Mutating a minibinder against a DUF7253 domain-containing protein

The target is a DUF7253 domain-containing protein, with this sequence: MSRFYGAIGFARQEQTAPGVYSDTIVEKDYRGELIQNMVRWDSKDSVNDDMRISNTLSIIADPYSQNHISEMRYVVWLGKKWKITSVTVERPRLKLELGGLYQ

The minibinder starts as: GPVWRVLRASKVELIKKNGKKLKVSELYIYEVRREGSPPLYAVFDKNGKLLKILTQDELNRFIRRLIDRALKKGYVFKIPPFDKNVIEIQ

Predicted complex (target, then binder):
């Protein structure tokens, strides 16, 4: 379990040109705890990989994150953007599951 | 003229332990868009019944109210971010 301080990216729909709507990123900084888990790939591991790392981030929620949960996209950690694959609400915290790199 | 297309999808899960069983309630949310218009969010129940069509801000308020009610009833609220390939989610 590691202390976390970093940005979380939110995607809002905004007009970027006449008649064109696209995601605009809002980044805000959050504090929390990062938990790394090893998840073994069972007998279905057909190839060479039989281990996976699963990361869960528990952040301290603020009014913005509580009102913009559906807009959450990624966490900035180790200089990279990591995709948020699930958000669980556990007040006063949000529990974020992280996946691969965010595109 | 322009047609509405589904861009991304998400699924809200409300989960409550009831003895040894899990009670799960689900809503499906589709981000729909047509050229020249802001996107909208269509909310369906698990049986495919359309419940609401919302703007982005209305969706945020809907989700916040849903969370508040769900937590008071002892549910865990869980949502993945919107995923692009909605057909593959099916």

Every structure and binding outcome here comes from prediction rather than measurement.

What happens with the binder mutations P39→S, I79→Y and P81→A? P39 rests against target Q13 and Y21, I79 pairs its backbone with target V87, and P81 touches target I84 and T85. The variant outperforms the start in silico and becomes the best design so far. S39 hydrogen-bonds to Q13, Y79 adds contact with target I69 and S70, and A81 pairs its backbone with T85. Unlike proline, alanine has a backbone NH to donate, which may help, though the three mutations share the credit.

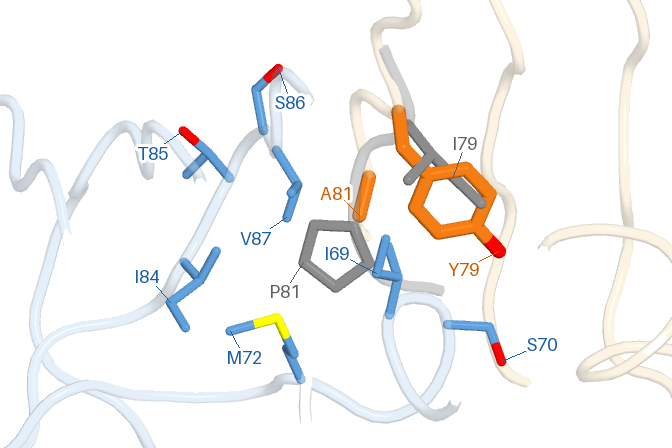
I79→Y and P81→A near target I69, S70, T85 and V87, with old side chains gray, new ones orange and target residues blue. Each close-up shows one of several predicted models, with close polar atoms joined by dashes; some don't hold up in repeat predictions, and the text doesn't count them.

How does that design respond to R8→K, D57→E and D68→S? R8 lies against target R73, while D57 and D68 form salt bridges with target R12 and R91. The predicted loss is large. K8 and E57 preserve their contacts, but S68 hardly reaches R91, making that missing salt bridge the likeliest cause.

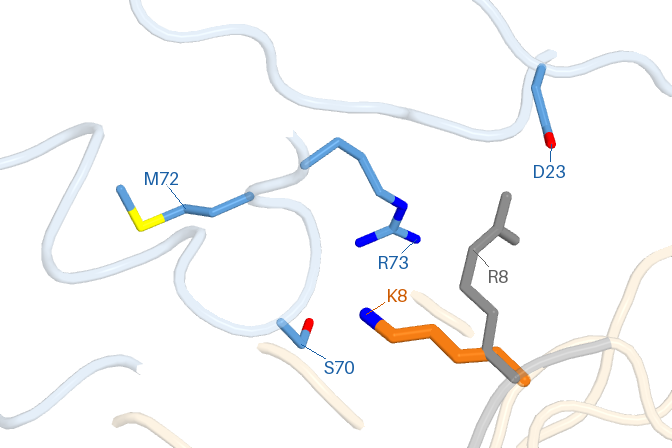
R8→K beside target D23 and R73.

What about Y79→N with D83→E? Y79 covers target I69 and S70, and D83, in a loop, only grazes target K83. This variant is predicted to bind far more weakly. E83 finds no lasting partner, and N79 keeps the backbone pairing but leaves I69 and S70. Asparagine is probably too short and polar for this patch.

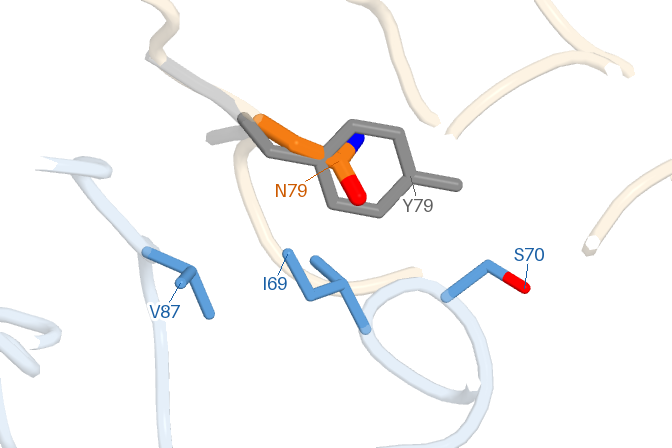
Y79→N with target I69, S70 and V87.

Where do E31→N, N60→L and Y79→R lead? E31 sits just within reach of target R73, N60 on the helix hydrogen-bonds to target S70 and E71, and Y79 meets I69 and S70. The combination is computed to be strongly unfavorable. No reliable binding arrangement emerges, so any explanation is tentative: leucine cannot make N60's side-chain hydrogen bonds, and arginine brings charge to a partly nonpolar surface.

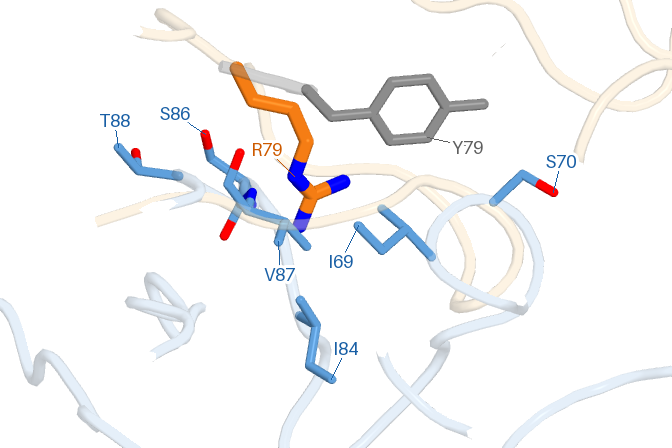
Y79→R laid onto the earlier design's pose, near target I69, S70 and V87.

What follows from R33→Q and Y79→M? R33 forms a salt bridge with target D23, and Y79 again starts against I69 and S70. The prediction is essentially unchanged, so the best design so far stays. Q33 gives up the bridge, while M79 retains S70 and binder F82 joins it there. Methionine seems a workable substitute, although opposing effects could be cancelling.

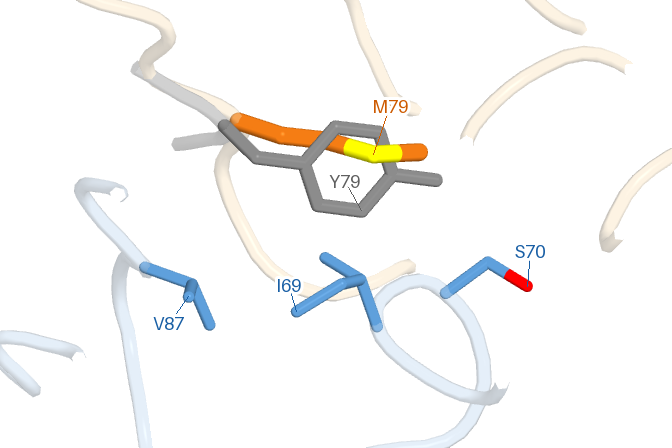
Y79→M with target I69, S70 and V87.

And L59→R with Y79→V? Both original residues touch target S70, L59 from the helix and Y79 from the pairing strand. The variant underperforms in silico. R59 still reaches S70, but V79 keeps only its backbone pairing, and binder N60 loses its hydrogen bond to S70. Valine may be too short to fill the space.

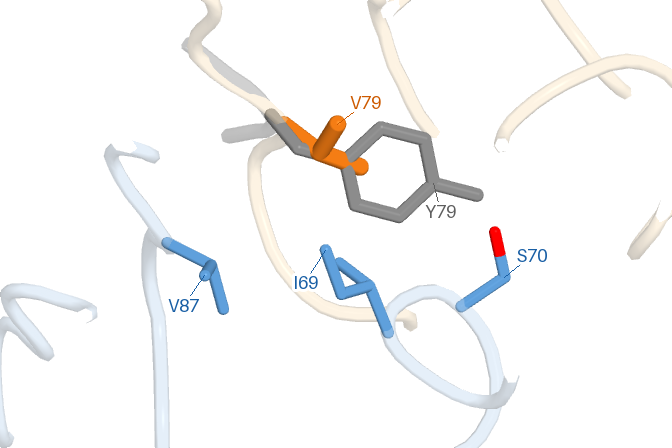
Y79→V with target I69, S70 and V87.

What comes of I67→Q, F77→A and K78→Q? I67 and F77 both press against target V89, with F77 also pairing to its backbone, and K78 leans on target T88. The predicted effect is sharply negative. Q67 stays by V89 and adds hydrogen bonds to target Q66 and R91, but A77 retains only the backbone pairing and Q78 scarcely meets T88. The polar additions apparently cannot replace the hydrophobic cover around V89.

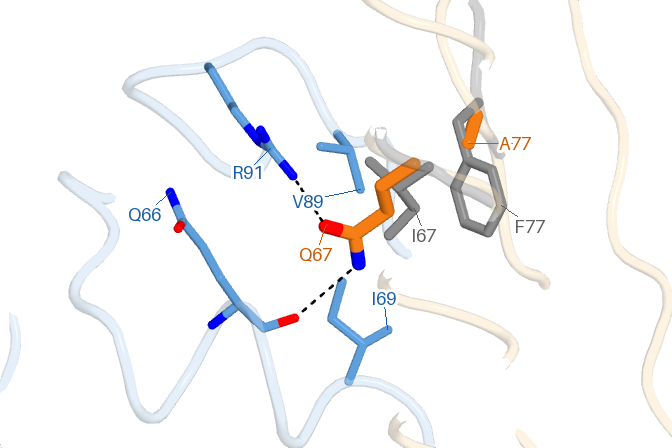
I67→Q and F77→A near target Q66, V89 and R91.

How do R33→K and Y79→W fare? They replace the arginine bridging to target D23 and the tyrosine over I69 and S70. The result is a predicted loss. K33 misses D23, while W79 touches I69, S70 and V87, and binder L59 slips off S70. Since the bridge vanished earlier at no net cost, the bulkier ring may be responsible, but this pair cannot settle it.

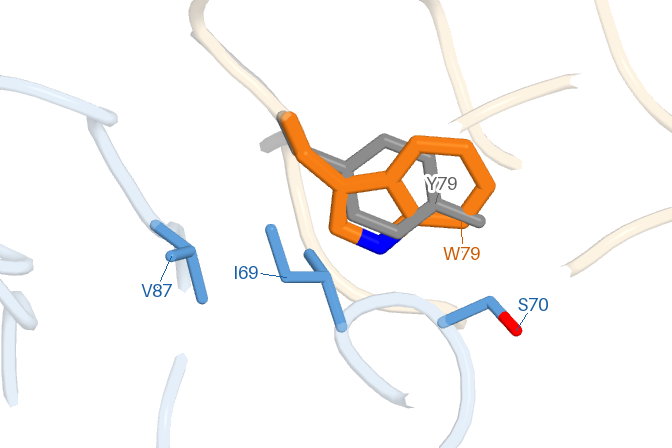
Y79→W with target I69, S70 and V87.

What do R8→M, R33→E and N60→W do together? The original residues contact target R73, D23 and the S70–E71 pair, respectively. The variant underperforms badly in silico, and the model cannot place it on the target with confidence. Plausibly, E33 repels D23 and tryptophan crowds the site where N60 made hydrogen bonds.

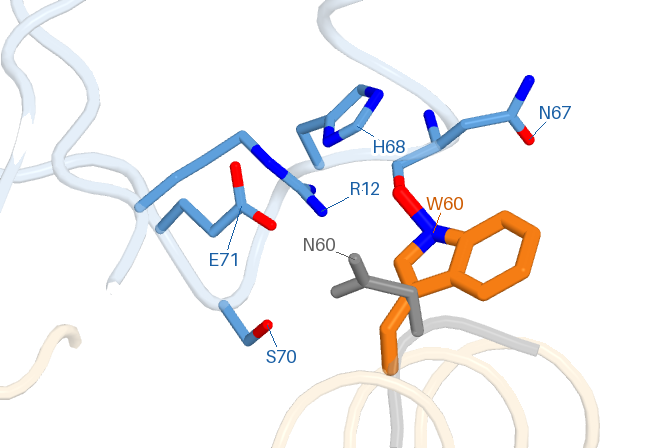
N60→W near target N67, S70 and E71.

What is the effect of D57→S, F77→M and P80→L? D57 bridges to target R12, F77 covers V89, and P80 brushes target T85 and S86. The variant is predicted to bind more weakly. L80 gains contact with S86, but S57 lets go of R12 and M77 holds V89 only through the backbone. Either lost contact could explain the drop.

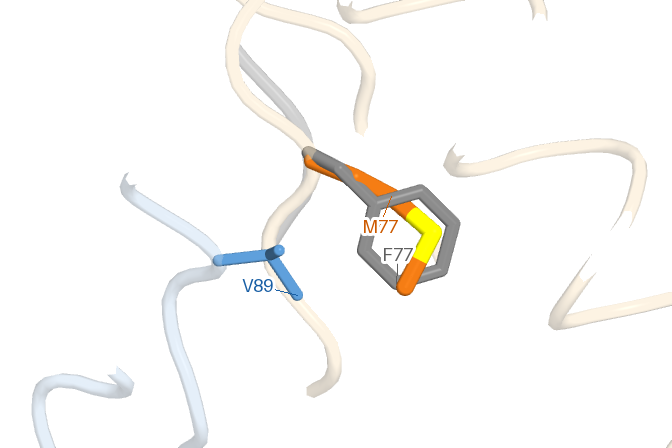
F77→M beside target V89.

How about G36→N and Q56→E? G36, in a loop, skims target G19 and Y21, and Q56 hydrogen-bonds to the backbone of target A11 and Q13. The change is computed to be unfavorable. N36 remains peripheral. E56 gains a salt bridge with R12 but loses the A11 bond and sits near target E71, so repulsion may outweigh the new attraction.

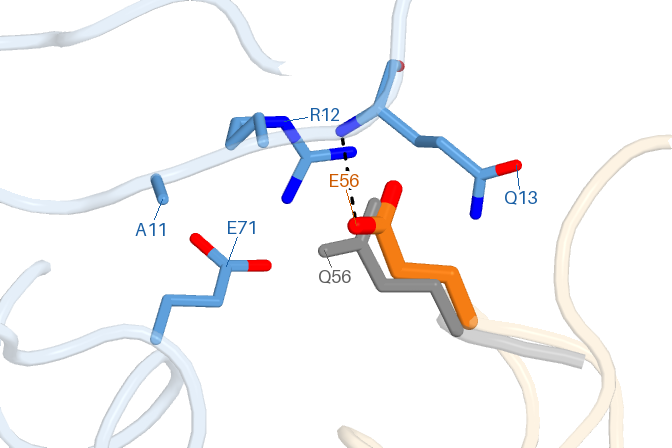
Q56→E among target A11, R12, Q13 and E71.

What happens when I67→S accompanies F77→H? Both original side chains are hydrophobic and lie against target V89. A large predicted loss follows. S67 and H77 still touch V89, so the contacts alone explain little. The likely difference is chemical, since smaller, more polar groups shelter a valine less well.

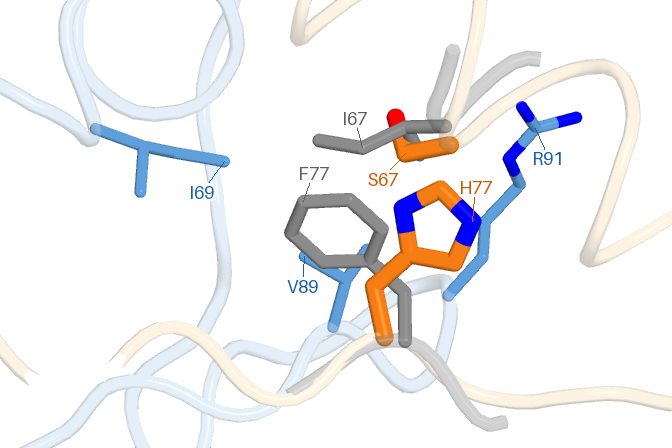
F77→H and I67→S near target I69, V89 and R91.

And the pair R64→I and F77→T? R64 hydrogen-bonds to target N67 despite sitting near the like-charged R91, and F77 covers V89. The variant is predicted to bind much more weakly. I64 touches N67 without a hydrogen bond, and T77 keeps only the backbone pairing. Every variant replacing F77 has lost ground, suggesting that the ring matters, though it never changed alone.

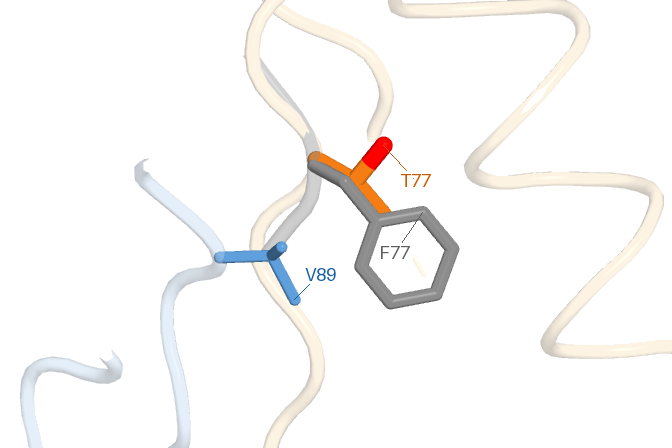
F77→T beside target V89.

What do R8→E and P80→Q bring? R8 sits against target R73, positive beside positive, and P80 lightly touches T85 and S86. The predicted effect is neutral, and neither mutation is kept. E8 forms no lasting contact, even with the oppositely charged R73, and Q80 stays marginal. Position 8 appears to contribute little.

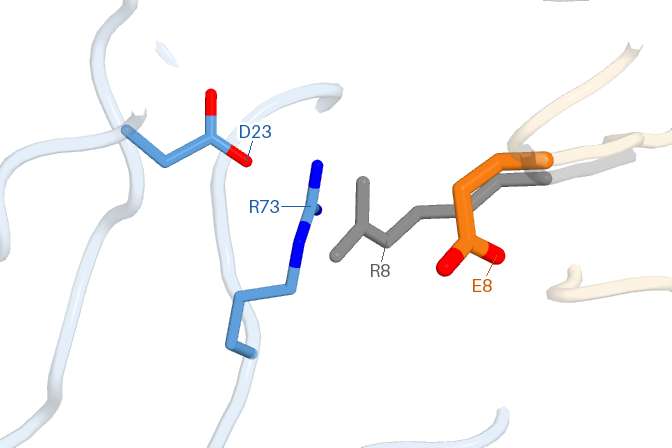
R8→E near target D23 and R73.

How does the design take P38→K and P80→T? P38 rests on target Y21 from a loop, while P80 sits at the edge of T85 and S86. This is a predicted gain, and the variant becomes the best design so far. K38 keeps the Y21 contact, T80 settles against S86, and the backbone of binder S37 hydrogen-bonds to target Q13. Removing the prolines may let the loop and strand fit more closely.

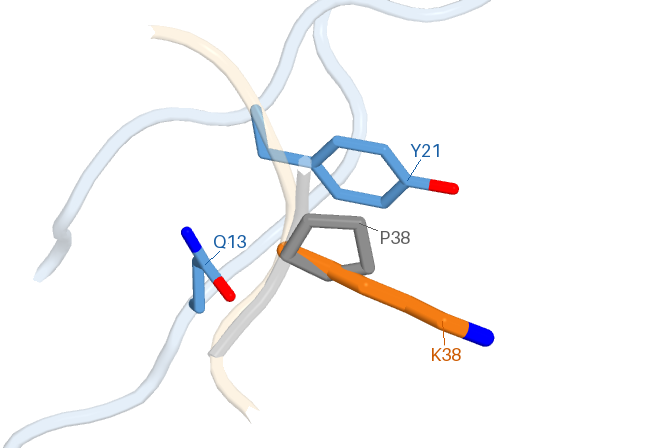
P38→K with target Q13 and Y21.

From there, what about R8→M, Y28→I and I29→K? R8 touches target R73, while the other two, on a binder strand, have no regular target partner. The predicted effect is negative. M8 still meets R73, and I28 and K29 stay out of contact. The interface offers no clear explanation, and the cost may lie in the binder's own fold.

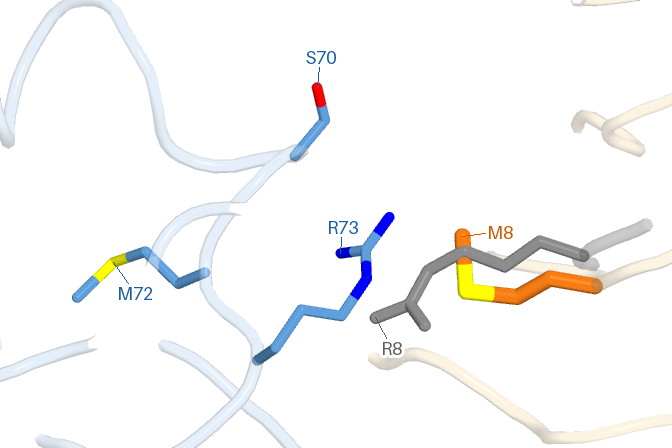
R8→M near target S70, M72 and R73.

What results from I63→V, L71→E and Y79→M? I63 grazes target I69 and S70, L71 lies along target R91, and Y79 covers I69 and S70. The variant is predicted to bind more tightly and becomes the best design so far. V63 stays marginal, M79 retains S70, and binder T80 now hydrogen-bonds to target S86. The binder's new E71 keeps its contact with R91 and adds a salt bridge, the likeliest source of the gain, though it is not isolated.

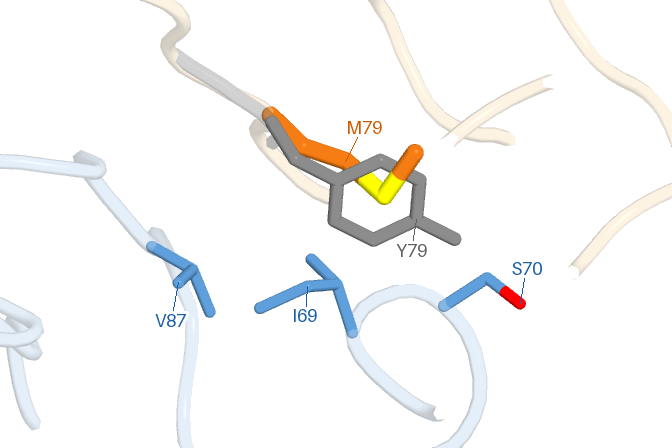
Y79→M with target I69, S70 and V87.

That variant is the best overall and far outperforms the start in silico, with a confidently modelled interface. It carries P38→K, P39→S, I63→V, L71→E, I79→M, P80→T and P81→A.

Its sequence is: GPVWRVLRASKVELIKKNGKKLKVSELYIYEVRREGSKSLYAVFDKNGKLLKILTQDELNRFVRRLIDRAEKKGYVFKMTAFDKNVIEIQ

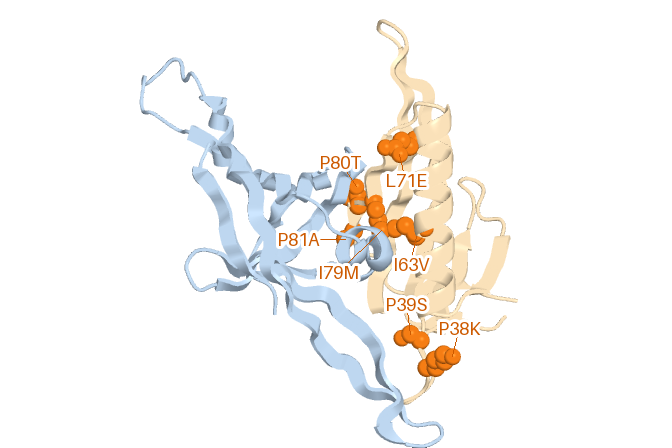
The final complex, with the target pale blue, the binder pale orange and side chains that differ from the start as orange spheres.

For this target, the predictions favor a binder strand whose positions 77, 79 and 81 pair with the backbone of target V89, V87 and T85. They favor hydrophobic F77 and I67 around V89, methionine or tyrosine at 79 to reach target S70, and threonine at 80 beside target S86. Prolines at 38, 39, 80 and 81 are all replaced in the top design, whose loop hydrogen-bonds to target Q13.

On the binder's helix, the predictions favor acidic residues at 68 and 71 facing target R91, and D57 facing target R12. Q56, N60 and R64 supply hydrogen bonds to the target's A11 and Q13 backbone, S70 and E71, and N67, respectively. Because mutations always came in groups, these assignments remain inferences. The predictions disfavor smaller or polar residues around V89, short or charged ones at 79, hydrophobic replacements for N60, an acid at 56, and giving up the salt bridges to R12 or R91.